# A helical minibinder against a bacterial restriction endonuclease

The binder covered a patch of a bacterial restriction endonuclease made up of one face of a helix, two neighbouring loops and parts of the adjacent strands. Aromatic and aliphatic side chains lined the middle of this surface, with charged ones around its rim. The binder was a 73-residue minibinder with two helices, the first of which lay along the patch.

Target sequence: MKIAQALQKEYQKRIGDDWVNSPFGWIKQTLPSRTIGKIGEELVERFCNKYGIKVNRPGSHDADLVIGQARVEVKFSTLWGAGFYKFQQIRDQGYDYIVALGVSPDSAHCWVIPKMEAMRNAEVQHAGRRGSDTQWITIDPSSPPEWIKAFGGDLRQVNVVELLRRLSQAQ

Starting binder sequence: MDLELMFLELMAIMLELQMERVKRMIDSAEKNGDDKEVIERLRRIYERLEKMLEEVEKEIEEEEKEIEEEEKQ

The two are predicted to dock like this:
């Protein structure tokens, strides 16, 4: 399939009226989920760099980034048609925090979540014994659950840069 | 602390990343000898992203001016 045909089909499939004029609208184009995840990692990395927050790529596969000394897993979601972010594949691996980044047509949300809080609140069948590969965190950004509010929020309402800066200074 | 500026900076970074990705798609399509119409569509997408980034950069400049004026008060 030619690149243009694939892009056009996925654009028509994923773009709604709210996204047409959004600077975030292009991210809705279909790419392999590995590519979308890499965009999220790069976005958080560049955002940290923009604000002078120490960030590095780890030497292992246990985390996506190291912010200061904290091992971070990055989860990235665009707003789904039902009005939720879905941060997928929450696993008990060798990271300390999840940085969950959600983008909507004209807003963005970010939460810096300790791993154990994320695991405790993930939608799991039966967490613990064998680790489920299907653990998810689903967030309605217009009415987020109380537990997540301590870890971040809308970039226009919560100083997420300060949250990331504090994370970089832990230890 | 200017939260609108933080949001605008995230938006600019996202646009920059998208432009880089589309540029790689254009380079790949040209290298593989893809259809001229495919390449032209990718170029139009790149130009649209570039215009959006220019608009966001203007908003960043306006927000920075507002911060400077507020700091004088």

All structures and binding effects described here were computed, and none was measured. Each round made a few replacements in the template, meaning the best design up to that point, and was compared with it. Replacements always refer to binder positions.

## The first helix and the target's aromatic patch

With E4L/I13D, the binder of round 1 was predicted to grip the target far worse. In the starting design, binder E4 formed a salt bridge with target R156, and binder I13 rested against target L43, R46 and F47. The variant could not be placed on the target with confidence, so there were no new contacts to read. A carboxylate beside leucine and phenylalanine would shed water with little in return, which made I13D a plausible cause, although the acid at position 4 was removed at the same time.

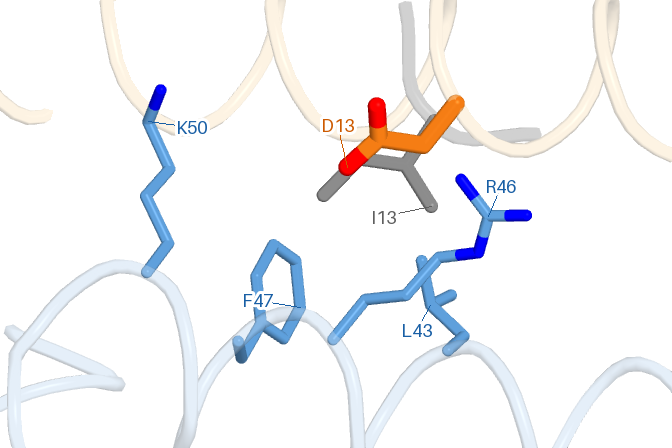
Binder replacement I13D beside target L43, R46, F47 and K50, with the old side chain in gray, the new one in orange and target residues in blue. These views use one predicted model apiece and draw its polar contacts as dashes; the description keeps to bonds found in a majority of the models.

Round 2, F7Y/E9D: essentially no change in predicted binding. Binder F7 lay among target F24, D106, S107, A108, L155 and R156. Tyrosine kept most of that setting, lost L155 and added hydrogen bonds to the backbone of D106 and S107. At binder position 9, the shorter acid exchanged a salt bridge with target K50 for a hydrogen bond to target Y51. The new polar contacts may only have paid for what was lost, and the starting design remained the template.

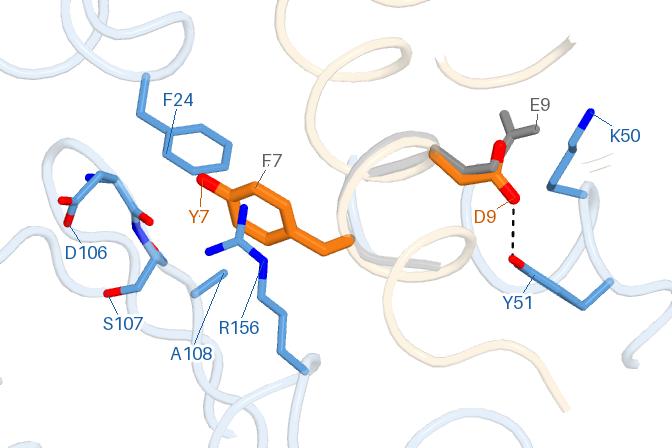
Binder replacements F7Y and E9D with target F24, K50, Y51, D106, S107, A108 and R156.

Computed for E4Q/F7Y/D34S in round 3: practically unaltered binding. Binder Q4 made a hydrogen bond to target R156 in place of the salt bridge, and binder Y7 again reached the backbone of target D106, this time keeping L155. Binder position 34, in the loop between the helices, had no lasting contact with the target as either residue. The charge pair with R156 therefore looked dispensable, which pointed further toward I13D as the trouble in round 1.

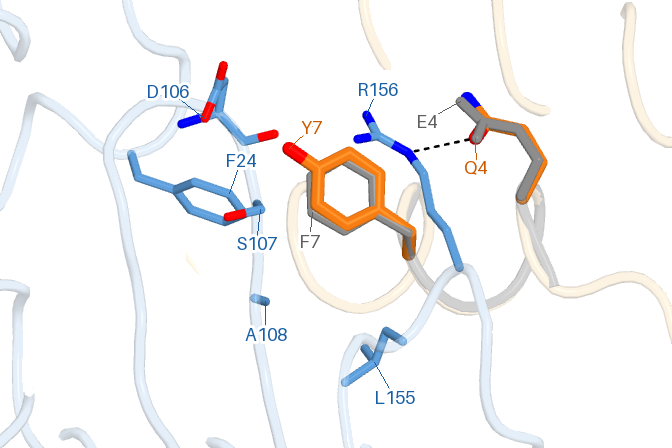
Binder replacements F7Y and E4Q with target F24, D106, S107, A108, L155 and R156.

The predicted verdict on L5N/E9V in round 4 was unchanged binding. Binder L5 had only grazed target Y51, and asparagine formed a hydrogen bond to it. Binder V9 gave up the salt bridge to target K50 but lay against F47, K50 and Y51. Elsewhere, binder M1 lost target N159 and binder R21 lost target I39. Position 9 seemed able to use either polar or nonpolar contacts, as might be expected at the rim of an interface.

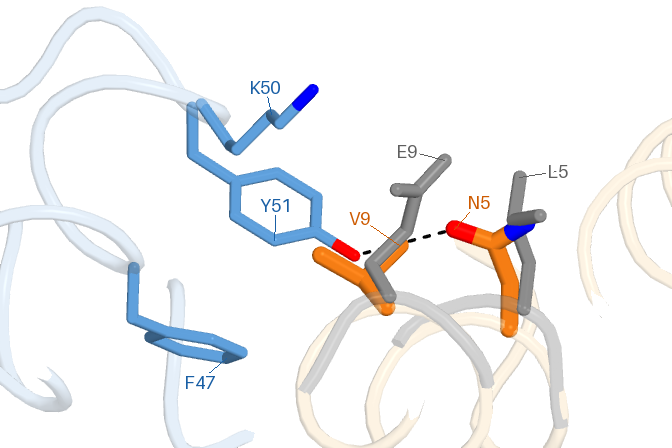
Binder replacements E9V and L5N with target F47, K50 and Y51.

With E9N/L10F in round 5, the binder was modelled as gripping the target better. Binder L10 had touched target L43, F47 and L155. Phenylalanine kept these and extended to F24, L101, V103 and A108, filling a hydrophobic pocket that leucine had only partly occupied. Binder N9 stayed against target K50, without the salt bridge, and hydrogen-bonded to Y51. A few neighbouring contacts shifted, including the loss of that between binder I13 and target L43. The deeper reach of the ring was the likelier source of the gain, although neither replacement was tried alone. Both were carried forward in the new template.

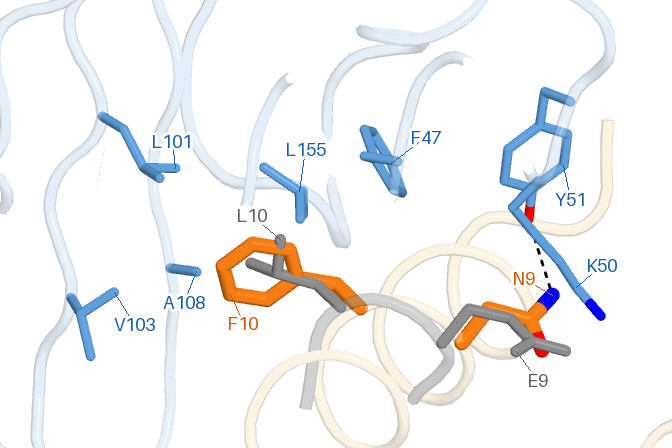
Binder replacements L10F and E9N with target F47, K50, Y51, L101, V103, A108 and L155.

## The target's loops and the helix bearing F47

Round 6, E4D/Q18H: no real change in predicted binding. Aspartate at binder position 4 was left with only a marginal contact to target R156 and no salt bridge. Binder Q18, which had bonded to the target backbone in the starting design, simply leaned on target W26 in this template, and histidine did the same. The binder shifted on the surface, bringing its L17 and R21 against W26 too. That rearrangement gave no net advantage and was not kept.

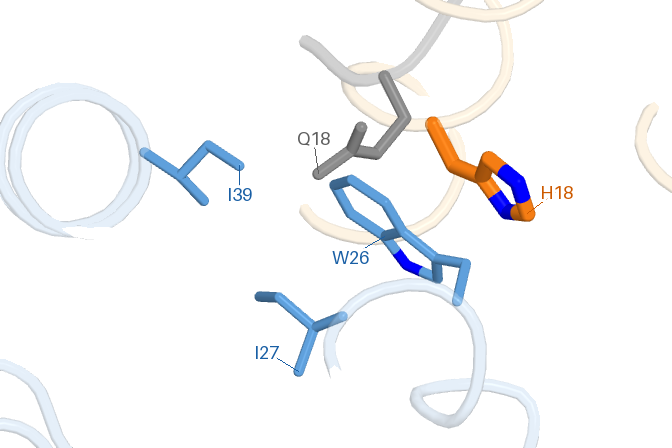
Binder replacement Q18H with target W26, I27 and I39.

Computed for L3M/F10L/I13N in round 7: much weaker binding. Back as leucine, binder position 10 touched only target F47 and L155, leaving the depth of the pocket empty. Binder N13 retained target R46 but lost F47, while binder M3 followed the same target loop as leucine had, except for Q157. New contacts from binder F7 to target D106 and from binder M25 to target L7 did not compensate. Losing nonpolar contact at positions 10 and 13 together probably did the damage, but their shares could not be separated.

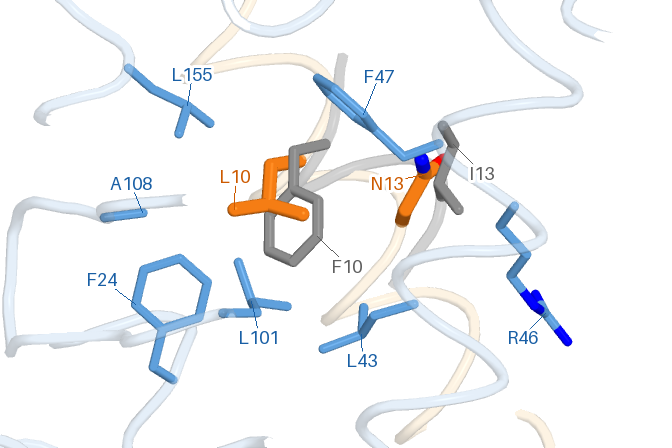
Binder replacements F10L and I13N with target F24, L43, R46, F47, L101, A108 and L155.

The computed verdict on E4W/F7E/V22M in round 8 was about the same binding. Binder W4 left target R156 and settled against target A4. Binder E7 took over the salt bridge to R156 and still touched target F24, though it lost S107 and L155. Binder position 22 had no stable contact before or after. Position 7 thus tolerated an acid in this combination, perhaps because it lay near enough to the edge for the arginine to meet its charge.

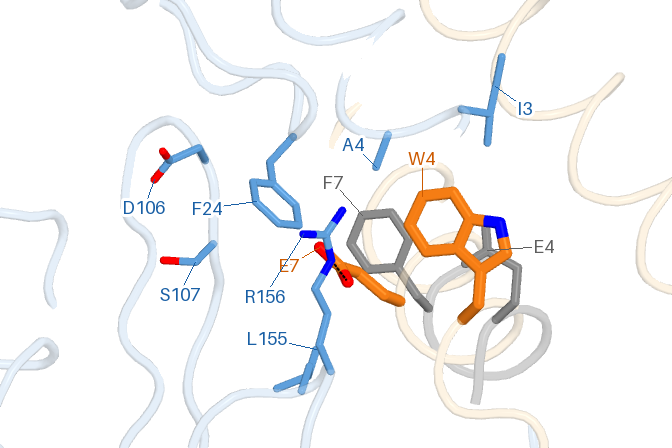
Binder replacements F7E and E4W with target I3, A4, F24, D106, S107, L155 and R156.

With L3Q/I13K/M52I in round 9, the binder was expected to grip the target far worse. In the template, binder L3 ran along the target loop from R156 to N159, binder I13 met target R46 and F47, and binder M52 touched target P23. The variant had no reliable bound arrangement. Lysine at position 13 would have put a positive charge near target R46 and K50 and removed a branched nonpolar partner for F47. This fitted the earlier losses with aspartate and asparagine there, though the other replacements may have contributed.

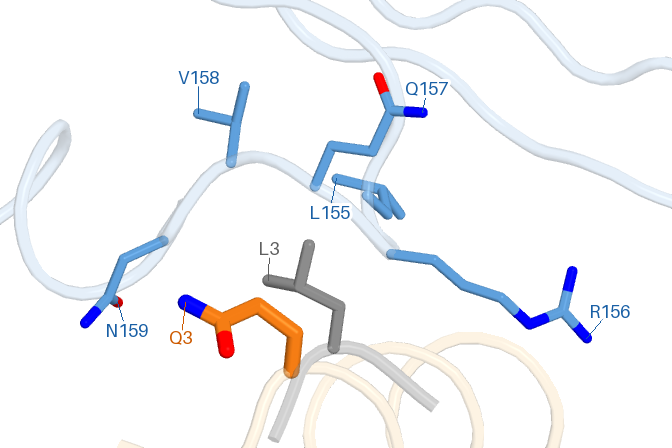
Binder replacement L3Q beside target L155, R156, Q157, V158 and N159.

Round 10, I13V/E20Q: little or no change in predicted binding. Binder V13 preserved the contacts with target R46 and F47, and binder Q20 turned a salt bridge with R46 into a hydrogen bond. Among other small adjustments, binder E16 paired with target K50. Valine's acceptance suggested that position 13 needed nonpolar character more than the full length of isoleucine. The round 5 design stayed as the template.

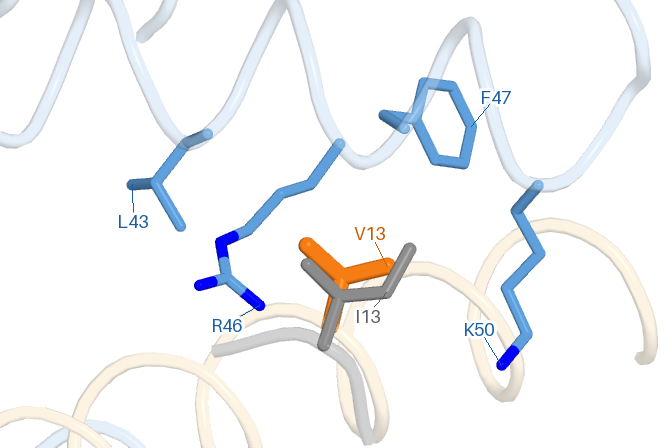
Binder replacement I13V with target L43, R46, F47 and K50.

## The second helix and the margins of the site

Computed for M6A/M14A/R41Y in round 11: tighter binding. Binder M6 had lain against target F47, L155 and V161, whereas alanine only brushed the surface. Binder M14 had reached target F24, I27, L43 and V103, and alanine kept just F24. On the second helix, binder R41 had made no lasting contact, but tyrosine met target L7 and Q8. Binder Q18 also regained hydrogen bonds to the backbone of target P23 and I27 and came against F24, while binder M52 lost P23.

The smaller side chains may have let the first helix seat more comfortably around binder F10, and the tyrosine may have added a useful foothold on the target's N-terminal helix. No variant distinguished these explanations. All three replacements passed into the new template.

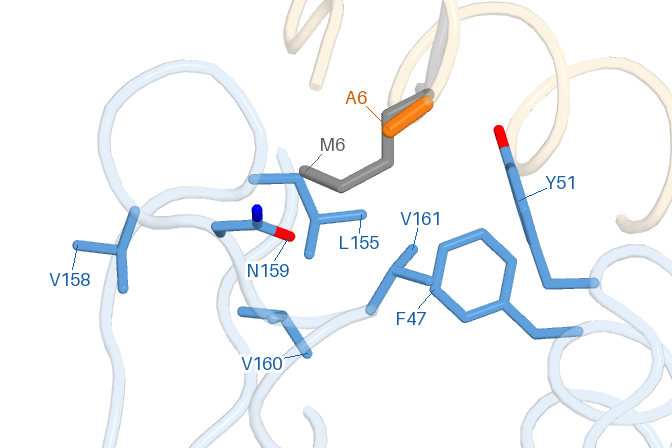
Binder replacement M6A with target F47, Y51, L155, V158, N159, V160 and V161.

The predicted verdict on L17V/Q18L in round 12 was unchanged binding. Binder V17 kept target E42 and L43 and exchanged I39 for R46. Binder L18 could not make glutamine's hydrogen bonds to the backbone of target P23, W26 and I27, but it still lay against W26 and I27. Binder E20 also ended up close to the like-charged target E42. Nonpolar contact may have made up for the missing bonds, but the contacts did not fully explain why these losses cost so little.

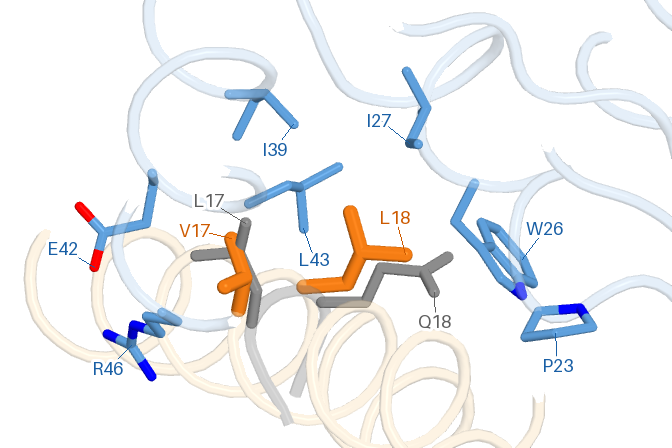
Binder replacements Q18L and L17V with target P23, W26, I27, I39, E42, L43 and R46.

With M1D/L3P/R21V in round 13, the binder was predicted to grip the target about the same. Binder M1 had touched target Y51, N159 and V161. Aspartate kept V161, made a backbone hydrogen bond to N159 and formed a salt bridge with target R165, at the price of approaching target E162. Binder P3 retained only target R156 and Q157, and binder V21 loosened the contact with target I39. Proline was probably tolerated because the first turn of a helix has little need for backbone amide hydrogens.

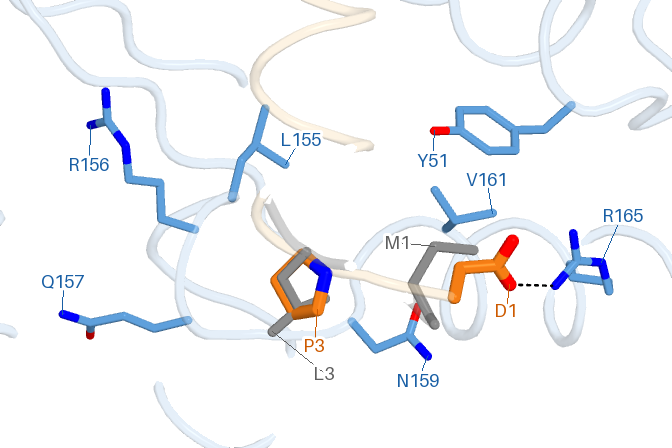
Binder replacements L3P and M1D with target Y51, L155, R156, Q157, N159, V161 and R165.

Round 14, L15H/L17V: no appreciable change in modelled binding. Histidine at binder position 15 rested on target P23 as leucine had, and binder V17 again traded target I39 for R46. Binder F7 lost target F24, and binder Q18 moved from target W26 toward P23. Position 15 appeared to need only a surface to set against the proline, which a polar ring could also provide.

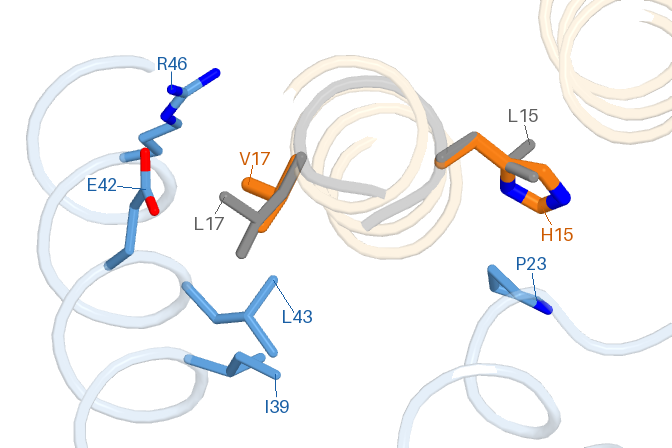
Binder replacements L17V and L15H with target P23, I39, E42, L43 and R46.

Computed for M1W/Q18P/L49Q in round 15: weaker binding. Binder W1 kept target N159 but lost Y51 and V161, and binder Q49 merely skimmed target W26. Binder P18 touched only W26, without glutamine's hydrogen bonds or its contacts with F24 and I27. Binder A14 and L17 gained contact with W26, while L17 lost target L43 and binder R21 lost target I39. Since leucine had been tolerated at position 18 without those hydrogen bonds, distortion by a proline in mid-helix was the more persuasive explanation, though it was not isolated.

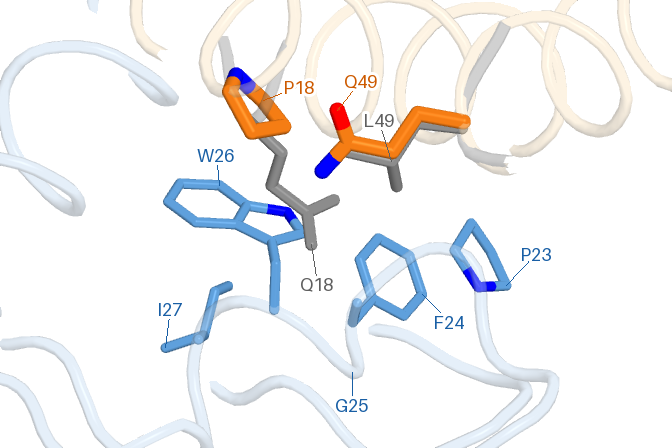
Binder replacements Q18P and L49Q with target P23, F24, G25, W26 and I27.

## What the target asked of a binder

The best design overall was the template from round 11, carrying M6A/E9N/L10F/M14A/R41Y. It was predicted to bind better than the starting design, and its interface was modelled with confidence.

Final binder sequence: MDLELAFLNFMAIALELQMERVKRMIDSAEKNGDDKEVIEYLRRIYERLEKMLEEVEKEIEEEEKEIEEEEKQ

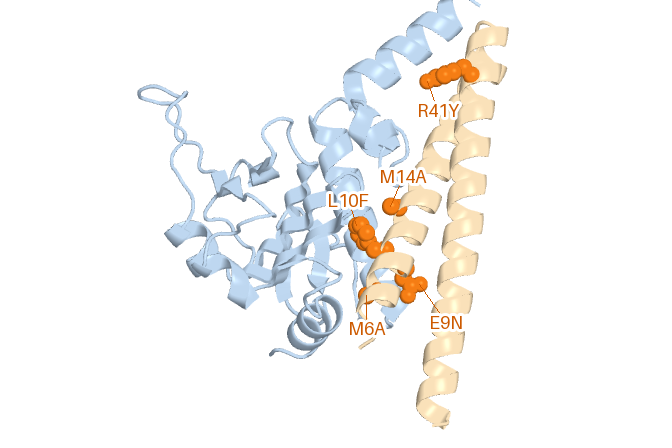
The whole final complex, with the target in pale blue, the binder in pale orange and side chains that differ from the start as orange spheres.

The predictions favored a nonpolar centre on the binder's first helix. This meant phenylalanine at position 10, reaching into the pocket formed by target F24, L43, F47, L101, V103, A108 and L155, and isoleucine or valine at position 13 against target R46 and F47. Alanines at binder positions 6 and 14 and a tyrosine at 41, facing target L7 and Q8, were favored as a set.

Around that centre, the predictions allowed more freedom. Binder position 7 accepted phenylalanine, tyrosine or glutamate, position 17 leucine or valine, and position 18 glutamine, leucine or histidine beside target W26. The salt bridges from binder positions 4, 9 and 20 could each be given up, and the swaps that added polar contacts at the rim brought no gain in rounds 2, 4 and 13. The choices to avoid were a polar or charged residue at position 13, present in every large predicted loss, and, more tentatively, a return to leucine at position 10 or a proline in the middle of the binding helix.